Designing a minibinder against a bacterial thioredoxin

The target is thioredoxin from Bacillota, a small protein that reduces disulfide bonds in other proteins. The site is a patch of loops and a neighbouring helix, where exposed hydrophobic side chains lie among charged ones.

Target sequence: MSDKITYLTDENFESVLSGAKAAVVDFYADWCGPCMSMVSLYDQLAEEYDGKVVFCKVNTDEQKRLAIKNKVMSIPCFMFYKDGSMAERHDGTMSEVDFKKKLDAIL

Starting binder, 88 residues: SEEEEEEEEEEEEELEEEYWDVKEEMSREVQRRAEKGELSEKKADELEKILLKYMKKFFELEDKGMTKRQFRKLMDEFKREFKKALSQ

Here is the predicted structure of the unmutated complex.
């Protein structure tokens, strides 16, 4: 578990995202194999973009309402925020190259 | 009134959580069978389309202010269609 990742709940979702110039949110579940395959890359990128992009996670088993409110239909789901607003949404896994392109786009 | 609004929010949350729990159980079953080689690609695709279909219906009803009656009907259809597809 990286100390660079902020875990979101119903209570802090809006404040964390509105307080960040750039953020990404990973909606996941522990039983989800594809979600787990992304863990190493997400941790790597959280370190690489530290101070530039706030990396967040939502455990959909624990935060069911948050997943429903954000209309998460499949996991993993990555939501990219710029200046407090969602700029892009990606369903499914992603290559490092594509992930970095999306991260660079919200800087 | 504030009491009526609080009760409506709690009821909506309970229905949302029930929907999510059912949907997740079905998703886990599809993944489990696929990992064991028990689903063809065609059957897995069919099951995932059913999951997406009912997810879309759920959000559409929720946006319009879904009643408990509408919710129960949706859940019955969802469970029936998924179970039928899974058993074939």
């Amino acid at each position: 578990m990286s100390d660079k990742i902020t875990y979101l709940t119903d209570e802090n979702f809006e404040s964390v995202l509105s307080g960040a110039k750039a953020a990404v949110v990973d909606f996941y579940a522990d039983w989800c194999g594809p979600c787990m395959s992304m863990v190493s890359l997400y941790d790597q990128l959280a370190e690489e973009y530290d101070g530039k992009v706030v990396f967040c996670k939502v455990n959909t088993d624990e935060q069911k309402r948050l997943a429903i409110k954000n209309k998460v239909m499949s996991i993993p789901c990555f939501m990219f925020y710029k200046d407090g607003s969602m700029a892009e949404r990606h369903d499914g896994t992603m290559s490092e190259v594509d992930f970095k392109k999306k991260l660079d786009a919200i800087l | 009134s504030e009491e009526e609004e609080e009760e409506e929010e709690e009821e909506e949350e309970e229905l949302e959580e029930e929907y999510w729990d059912v949907k997740e159980e079905m998703s886990r079953e599809v993944q489990r069978r696929a990992e064991k080689g028990e689903l063809s690609e065609k059957k897995a695709d069919e099951l995932e389309k059913i999951l997406l279909k009912y997810m879309k219906k759920f959000f559409e009803l929720e946006d319009k202010g879904m009643t408990k009656r509408q919710f129960r009907k949706l859940m019955d259809e969802f469970k029936r269609e998924f179970k039928k597809a899974l058993s074939q």

All structures and binding effects described here are computed predictions, not experimental findings.

At the start, binder helix 1 lays W20 against target K64, A67 and I68 and runs on to target W31. Helix 2 gathers L52, M55 and F59 around target M73. Each mutant is made from and compared with the parent sequence, meaning the best design so far.

Q: In what direction, if any, is W20N+Q31F+D63Q predicted to move binding?

A: Downward. In the parent sequence, W20 rests on the target helix, Q31 hydrogen bonds to the backbone of target W31, and D63 forms a salt bridge with target K71. The mutant cannot be placed reliably, and any of the three substitutions could be responsible.

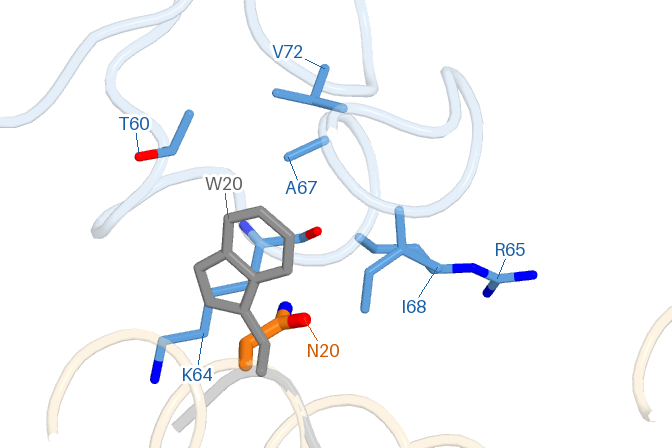
W20N laid onto the parent's pose near target K64, A67 and I68, with the old side chain gray, the new one orange and target residues blue. In every panel, a dashed line is a polar contact in that particular model; the text counts only contacts that most of the models share.

Q: What does Q31K+F58V do to predicted binding?

A: It impairs it. Binder Q31 again gives up the amide that bonds to target W31. F58, in helix 2, has no lasting target contact, though its ring may support the binder's fold. No dependable complex emerges to distinguish these explanations.

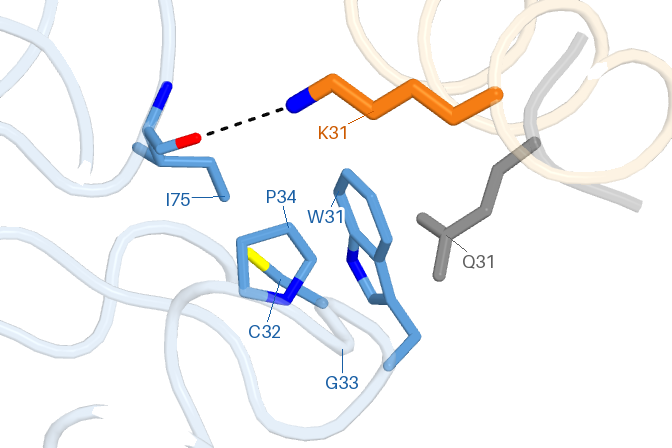
Q31K beside target W31, G33 and P34.

Q: What would you expect K56E+F58Q+D63R to do to binding strength, if anything?

A: Probably weaken it. In helix 2, K56 only grazes target M73 and F58 makes no steady contact, but D63 pairs with target K71. Arginine could repel that lysine, although the mutant's placement is uncertain and no substitution is isolated.

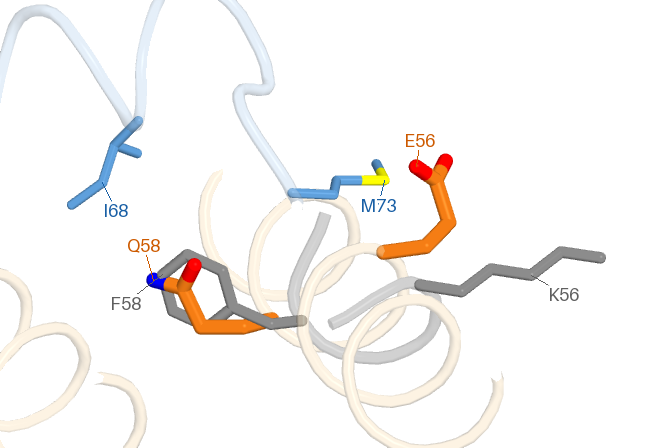
K56E and F58Q with target I68 and M73.

Q: Which way, if any, would E13R move predicted binding?

A: Neither; it stays about level. Binder E13 lies against target R65 and forms a salt bridge with it. Tolerance of a charge reversal suggests that the bridge adds little, though the arginine's position is unresolved. The substitution is not kept.

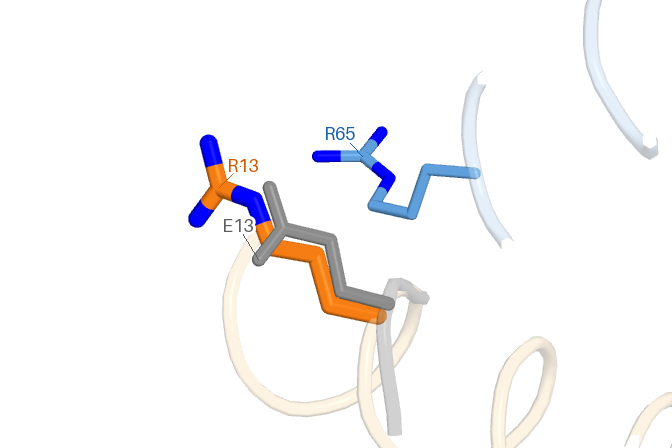
E13R beside target R65.

Q: What is L52F predicted to do to binding?

A: It leaves binding roughly unchanged. Binder L52 touches target M73, and phenylalanine might offer similar hydrophobic contact, but the modelled complex is too uncertain to say. The starting design remains the parent sequence.

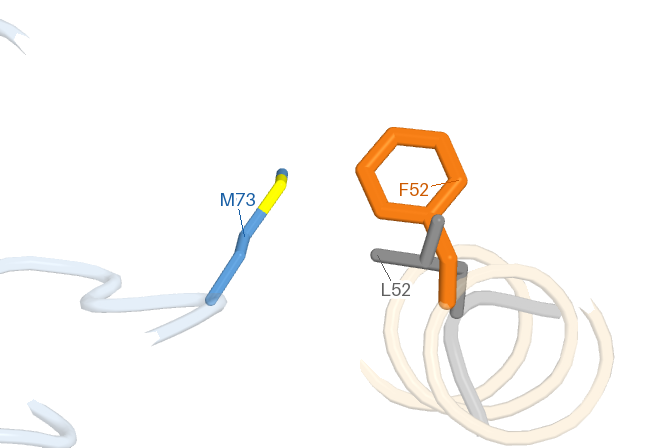
L52F beside target M73.

Q: What effect would you expect from F59Y?

A: Much stronger predicted binding. In helix 2, F59 sits against target I68, K71 and M73. Tyrosine keeps these contacts, adds target V72 and hydrogen bonds to its backbone, while binder W20 also reaches V72. The added hydroxyl probably anchors the ring by satisfying a backbone polar group amid hydrophobic side chains. This mutant becomes the parent sequence.

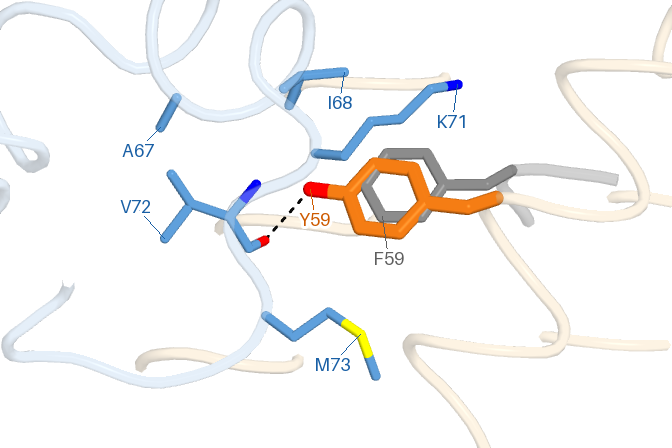
F59Y among target I68, K71, V72 and M73.

Q: In what direction, if any, would D21L move computed binding?

A: Sharply downward. Binder D21, in helix 1, forms a salt bridge with target K64. Leucine offers that lysine neither a charge nor a hydrogen bond, which may be why the mutant finds no convincing fit.

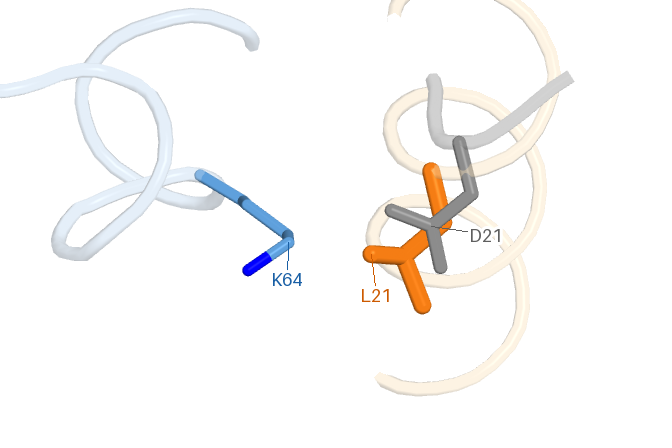
D21L beside target K64.

Q: What does E13Y+E16M+W20M do to modelled binding?

A: It impairs it severely. Along helix 1, E13 pairs with target R65, E16 touches target I68, and W20 spans target T60, K64, A67, I68 and V72. With all three replaced, the binder has no clear placement. Losing the broad ring is a plausible cause, but this mutant cannot single it out.

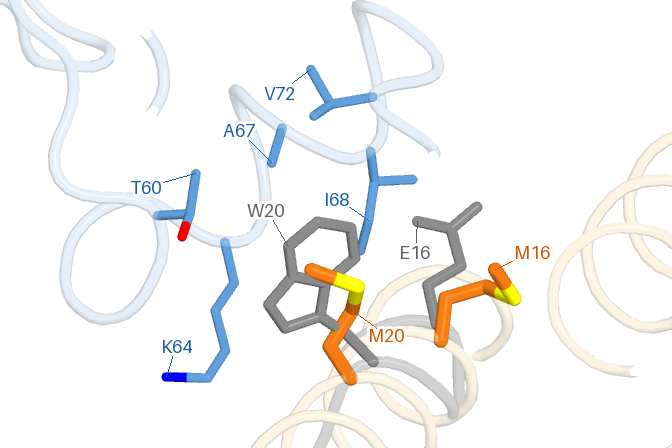
W20M and E16M with target T60, K64, I68 and V72.

Q: What would you expect E17V+K23I to do to binding strength?

A: Probably weaken it greatly. Binder E17 only brushes target I68, as K23 does target M73, and the mutant's arrangement is unresolved. Such light contacts do not explain so large a loss.

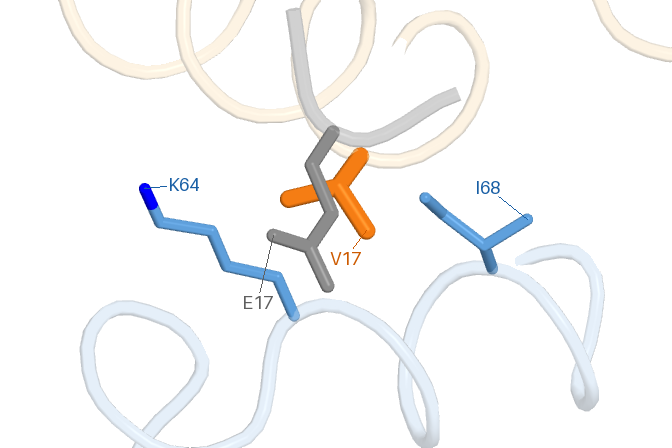
E17V laid onto the parent's pose near target K64 and I68.

Q: Which way, if any, would W20M alone move predicted binding?

A: Far downward, and no reliable complex remains. Methionine is hydrophobic but slim and flexible, so it probably cannot cover the target surface from T60 to V72 as the flat tryptophan ring does. Shape appears to matter here as well as hydrophobicity.

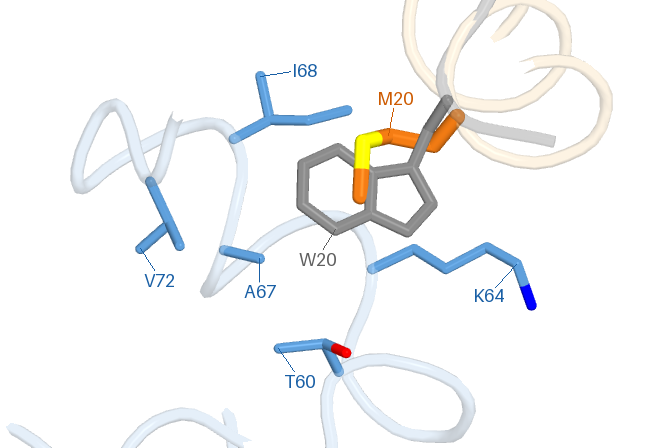
W20M among target T60, K64, A67, I68 and V72.

Q: What does E13I+E24Q do to predicted binding?

A: It enhances it greatly. Binder I13 still touches target R65, without the salt bridge. E24 holds a negative charge near target D61, whereas neutral Q24 hydrogen bonds to target T60 and D61 and stays against W31. Binder W20 and K23 gain hydrogen bonds to the target backbone at T60 and M73 respectively, while E16 leaves target I68. Trading repulsion for hydrogen bonds is a likely reason for the gain, though neither substitution is tested alone. Both are carried forward.

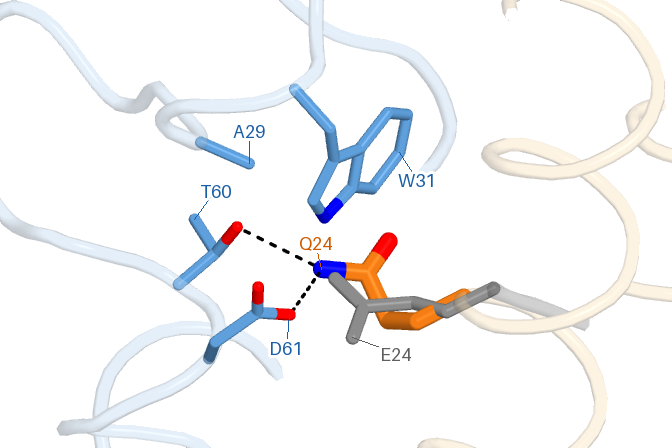
E24Q with target W31, T60 and D61.

Q: What would you expect A34L+L52K+Y54N to do to binding, if anything?

A: Probably strengthen it. Binder L52 touches only target M73. Lysine keeps that contact, extends to target S74 and forms a salt bridge with target D91, so its long stem and charged tip seem to suit this edge of the patch. Binder positions 34 and 54 have no steady target contact before or after, but could contribute indirectly.

Elsewhere, binder E16 regains target I68 and E17 pairs with target R65. The binder loses the W20 hydrogen bond, D21's packing against target K64 and an E62 salt bridge with target K71. All three substitutions enter the parent sequence.

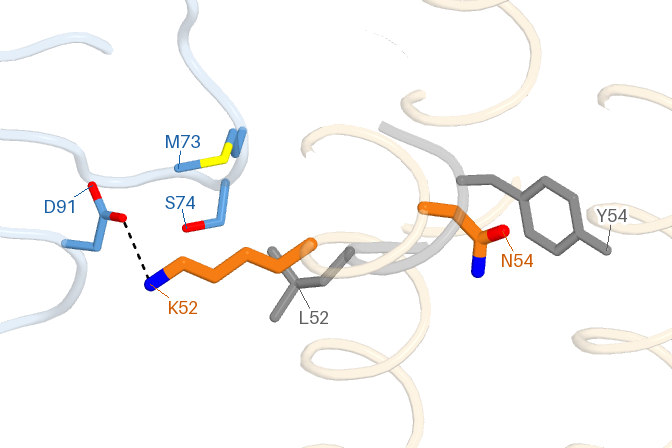
L52K and Y54N with target M73, S74 and D91.

Q: In what direction, if any, would binder substitutions W20F+S27A+K64S move predicted binding?

A: None to speak of. F20 keeps the tryptophan's contacts except target V72, suggesting that another aromatic ring can serve. A27 touches target W31 as serine does, and the binder's own position 64 has no steady contact either way. The parent sequence stays.

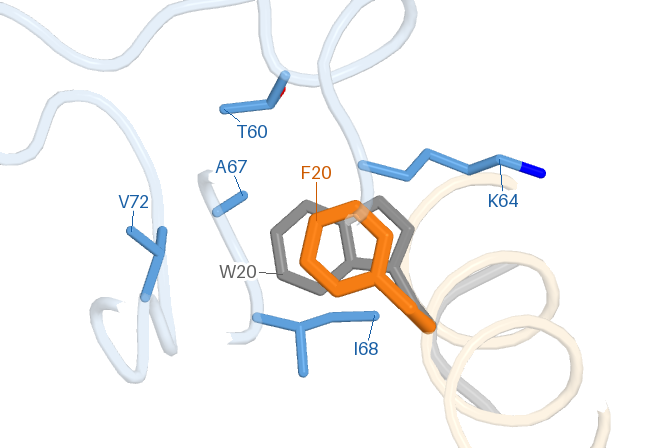
W20F among target T60, K64, A67, I68 and V72.

Q: What does Y59E do to computed binding?

A: It impairs it badly. Glutamate retains only target M73, losing K71, V72 and the backbone hydrogen bond. Binder K52 also loses its packing against target M73, S74 and D91. A shorter, charged side chain probably cannot fill the ring's space, loosening this part of helix 2.

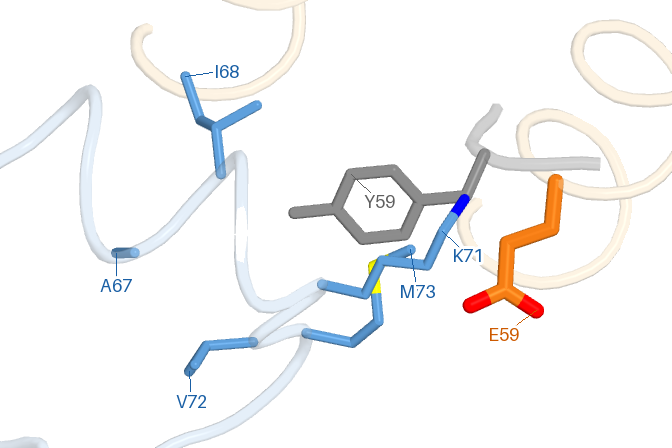
Y59E with target K71, V72 and M73.

Q: What would you expect Q24H to do to binding strength?

A: Probably very little. In the current parent sequence, Q24 touches target W31 and hydrogen bonds to T60. Histidine does both and also bonds to target D61. Binder E17 gains a salt bridge with target K64, while W20 slips off target T60. Either polar side chain appears adequate, and glutamine is retained.

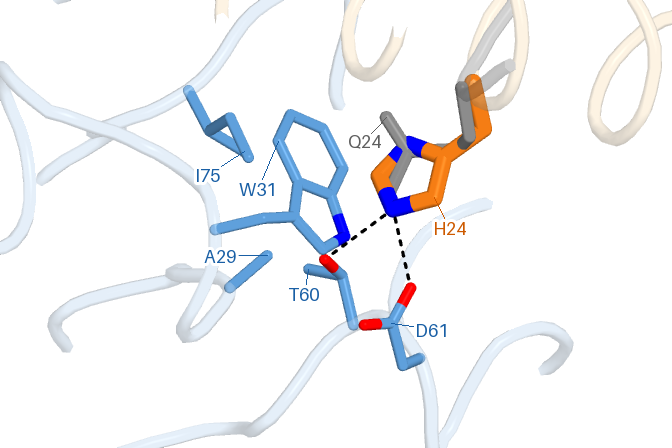
Q24H with target W31, T60 and D61.

Q: Which way, if any, would D21S+Q31D+E41K move modelled binding?

A: It stays about where it is. Binder S21 replaces the salt bridge to target K64 with a hydrogen bond, hinting that a polar partner can suffice. D31 stays against target W31 and bonds to the backbone of target G33, while binder position 41 remains without steady contact. W20 regains its bond to target T60, but binder E16 and K52 lose some packing. Gains and losses may cancel, and nothing is carried forward.

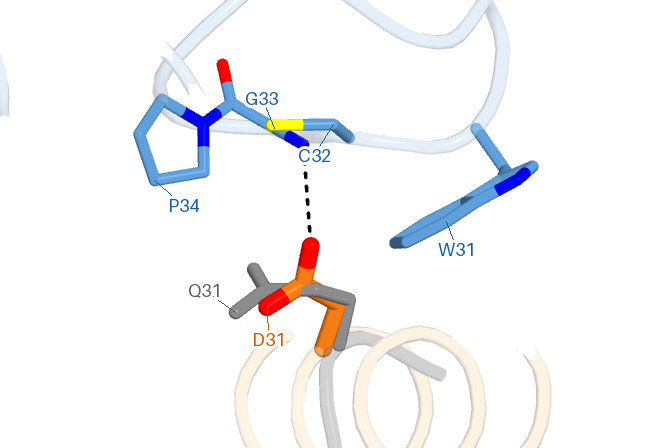
Q31D beside target W31, G33 and P34.

Q: What is K23D+Y59W predicted to do to binding?

A: It impairs binding. Binder W59 lies against target I68, K71 and M73 but lacks tyrosine's contact and hydrogen bond with V72. D23 loses lysine's faint contacts with target M73, S74 and I75. Binder Q24 also lets go of target W31 and T60, and K52 of target S74. Both helices are affected, and either substitution could contribute.

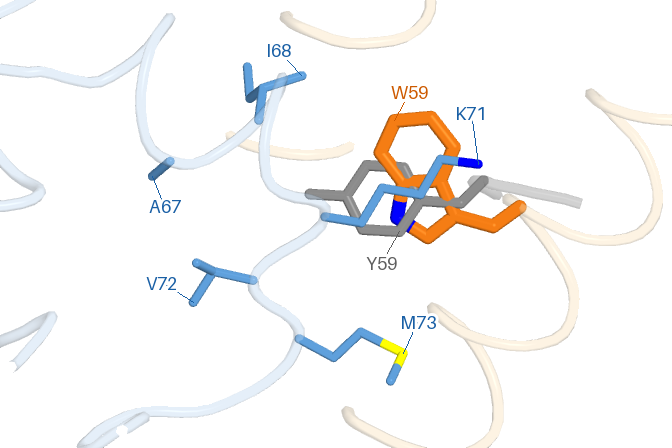
Y59W among target I68, K71, V72 and M73.

Q: What would you expect K23H+Q31S to do to binding, if anything?

A: Probably weaken it. Binder H23 turns a glancing contact into a hydrogen bond with the backbone of target M73, and W20 bonds to target T60. However, the short S31 only skims target W31, binder E17 loses its bridge to target R65, and K52 leaves target S74. The new bonds apparently fail to offset these losses.

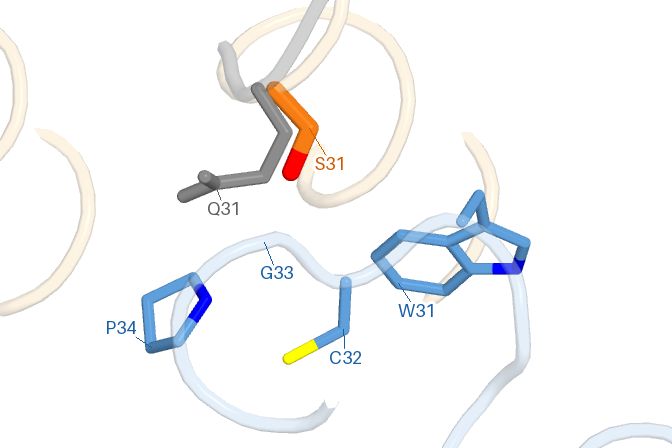
Q31S beside target W31, C32 and G33.

The best design overall is E13I+E24Q+A34L+L52K+Y54N+F59Y. It is predicted to bind far better than the start, with a confidently modelled interface.

Final sequence: SEEEEEEEEEEEIELEEEYWDVKQEMSREVQRRLEKGELSEKKADELEKILKKNMKKFYELEDKGMTKRQFRKLMDEFKREFKKALSQ

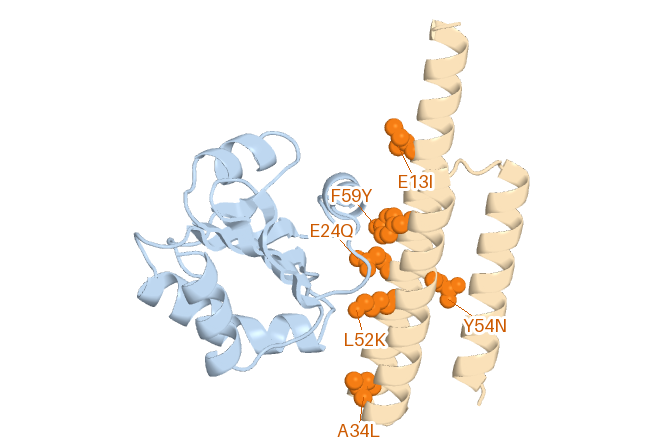
The final complex, with the target pale blue, the binder pale orange and side chains that differ from the start as orange spheres.

The predictions favor two aromatic anchors on the binder. Position 59 does best with tyrosine, which lies against target K71, V72 and M73 and bonds to the V72 backbone. Position 20 needs a broad ring against target K64, A67 and I68, with tryptophan retained and phenylalanine tolerated in one combination.

Around these anchors, the predictions favor a polar partner for target K64 at binder position 21, and glutamine or histidine at 24, near target T60 and D61. Lysine at 52 reaches target D91, though its benefit, like that of Q24, appears only alongside other substitutions. The best design also keeps binder Q31 against target W31, M55 against target M73 and D63 paired with target K71.

They argue against methionine at binder position 20, leucine at 21 and glutamate at 59. Less directly, they caution against a negative charge at 24, beside target D61, and against replacing binder K23, F58 or D63, each changed only in combinations predicted to bind worse.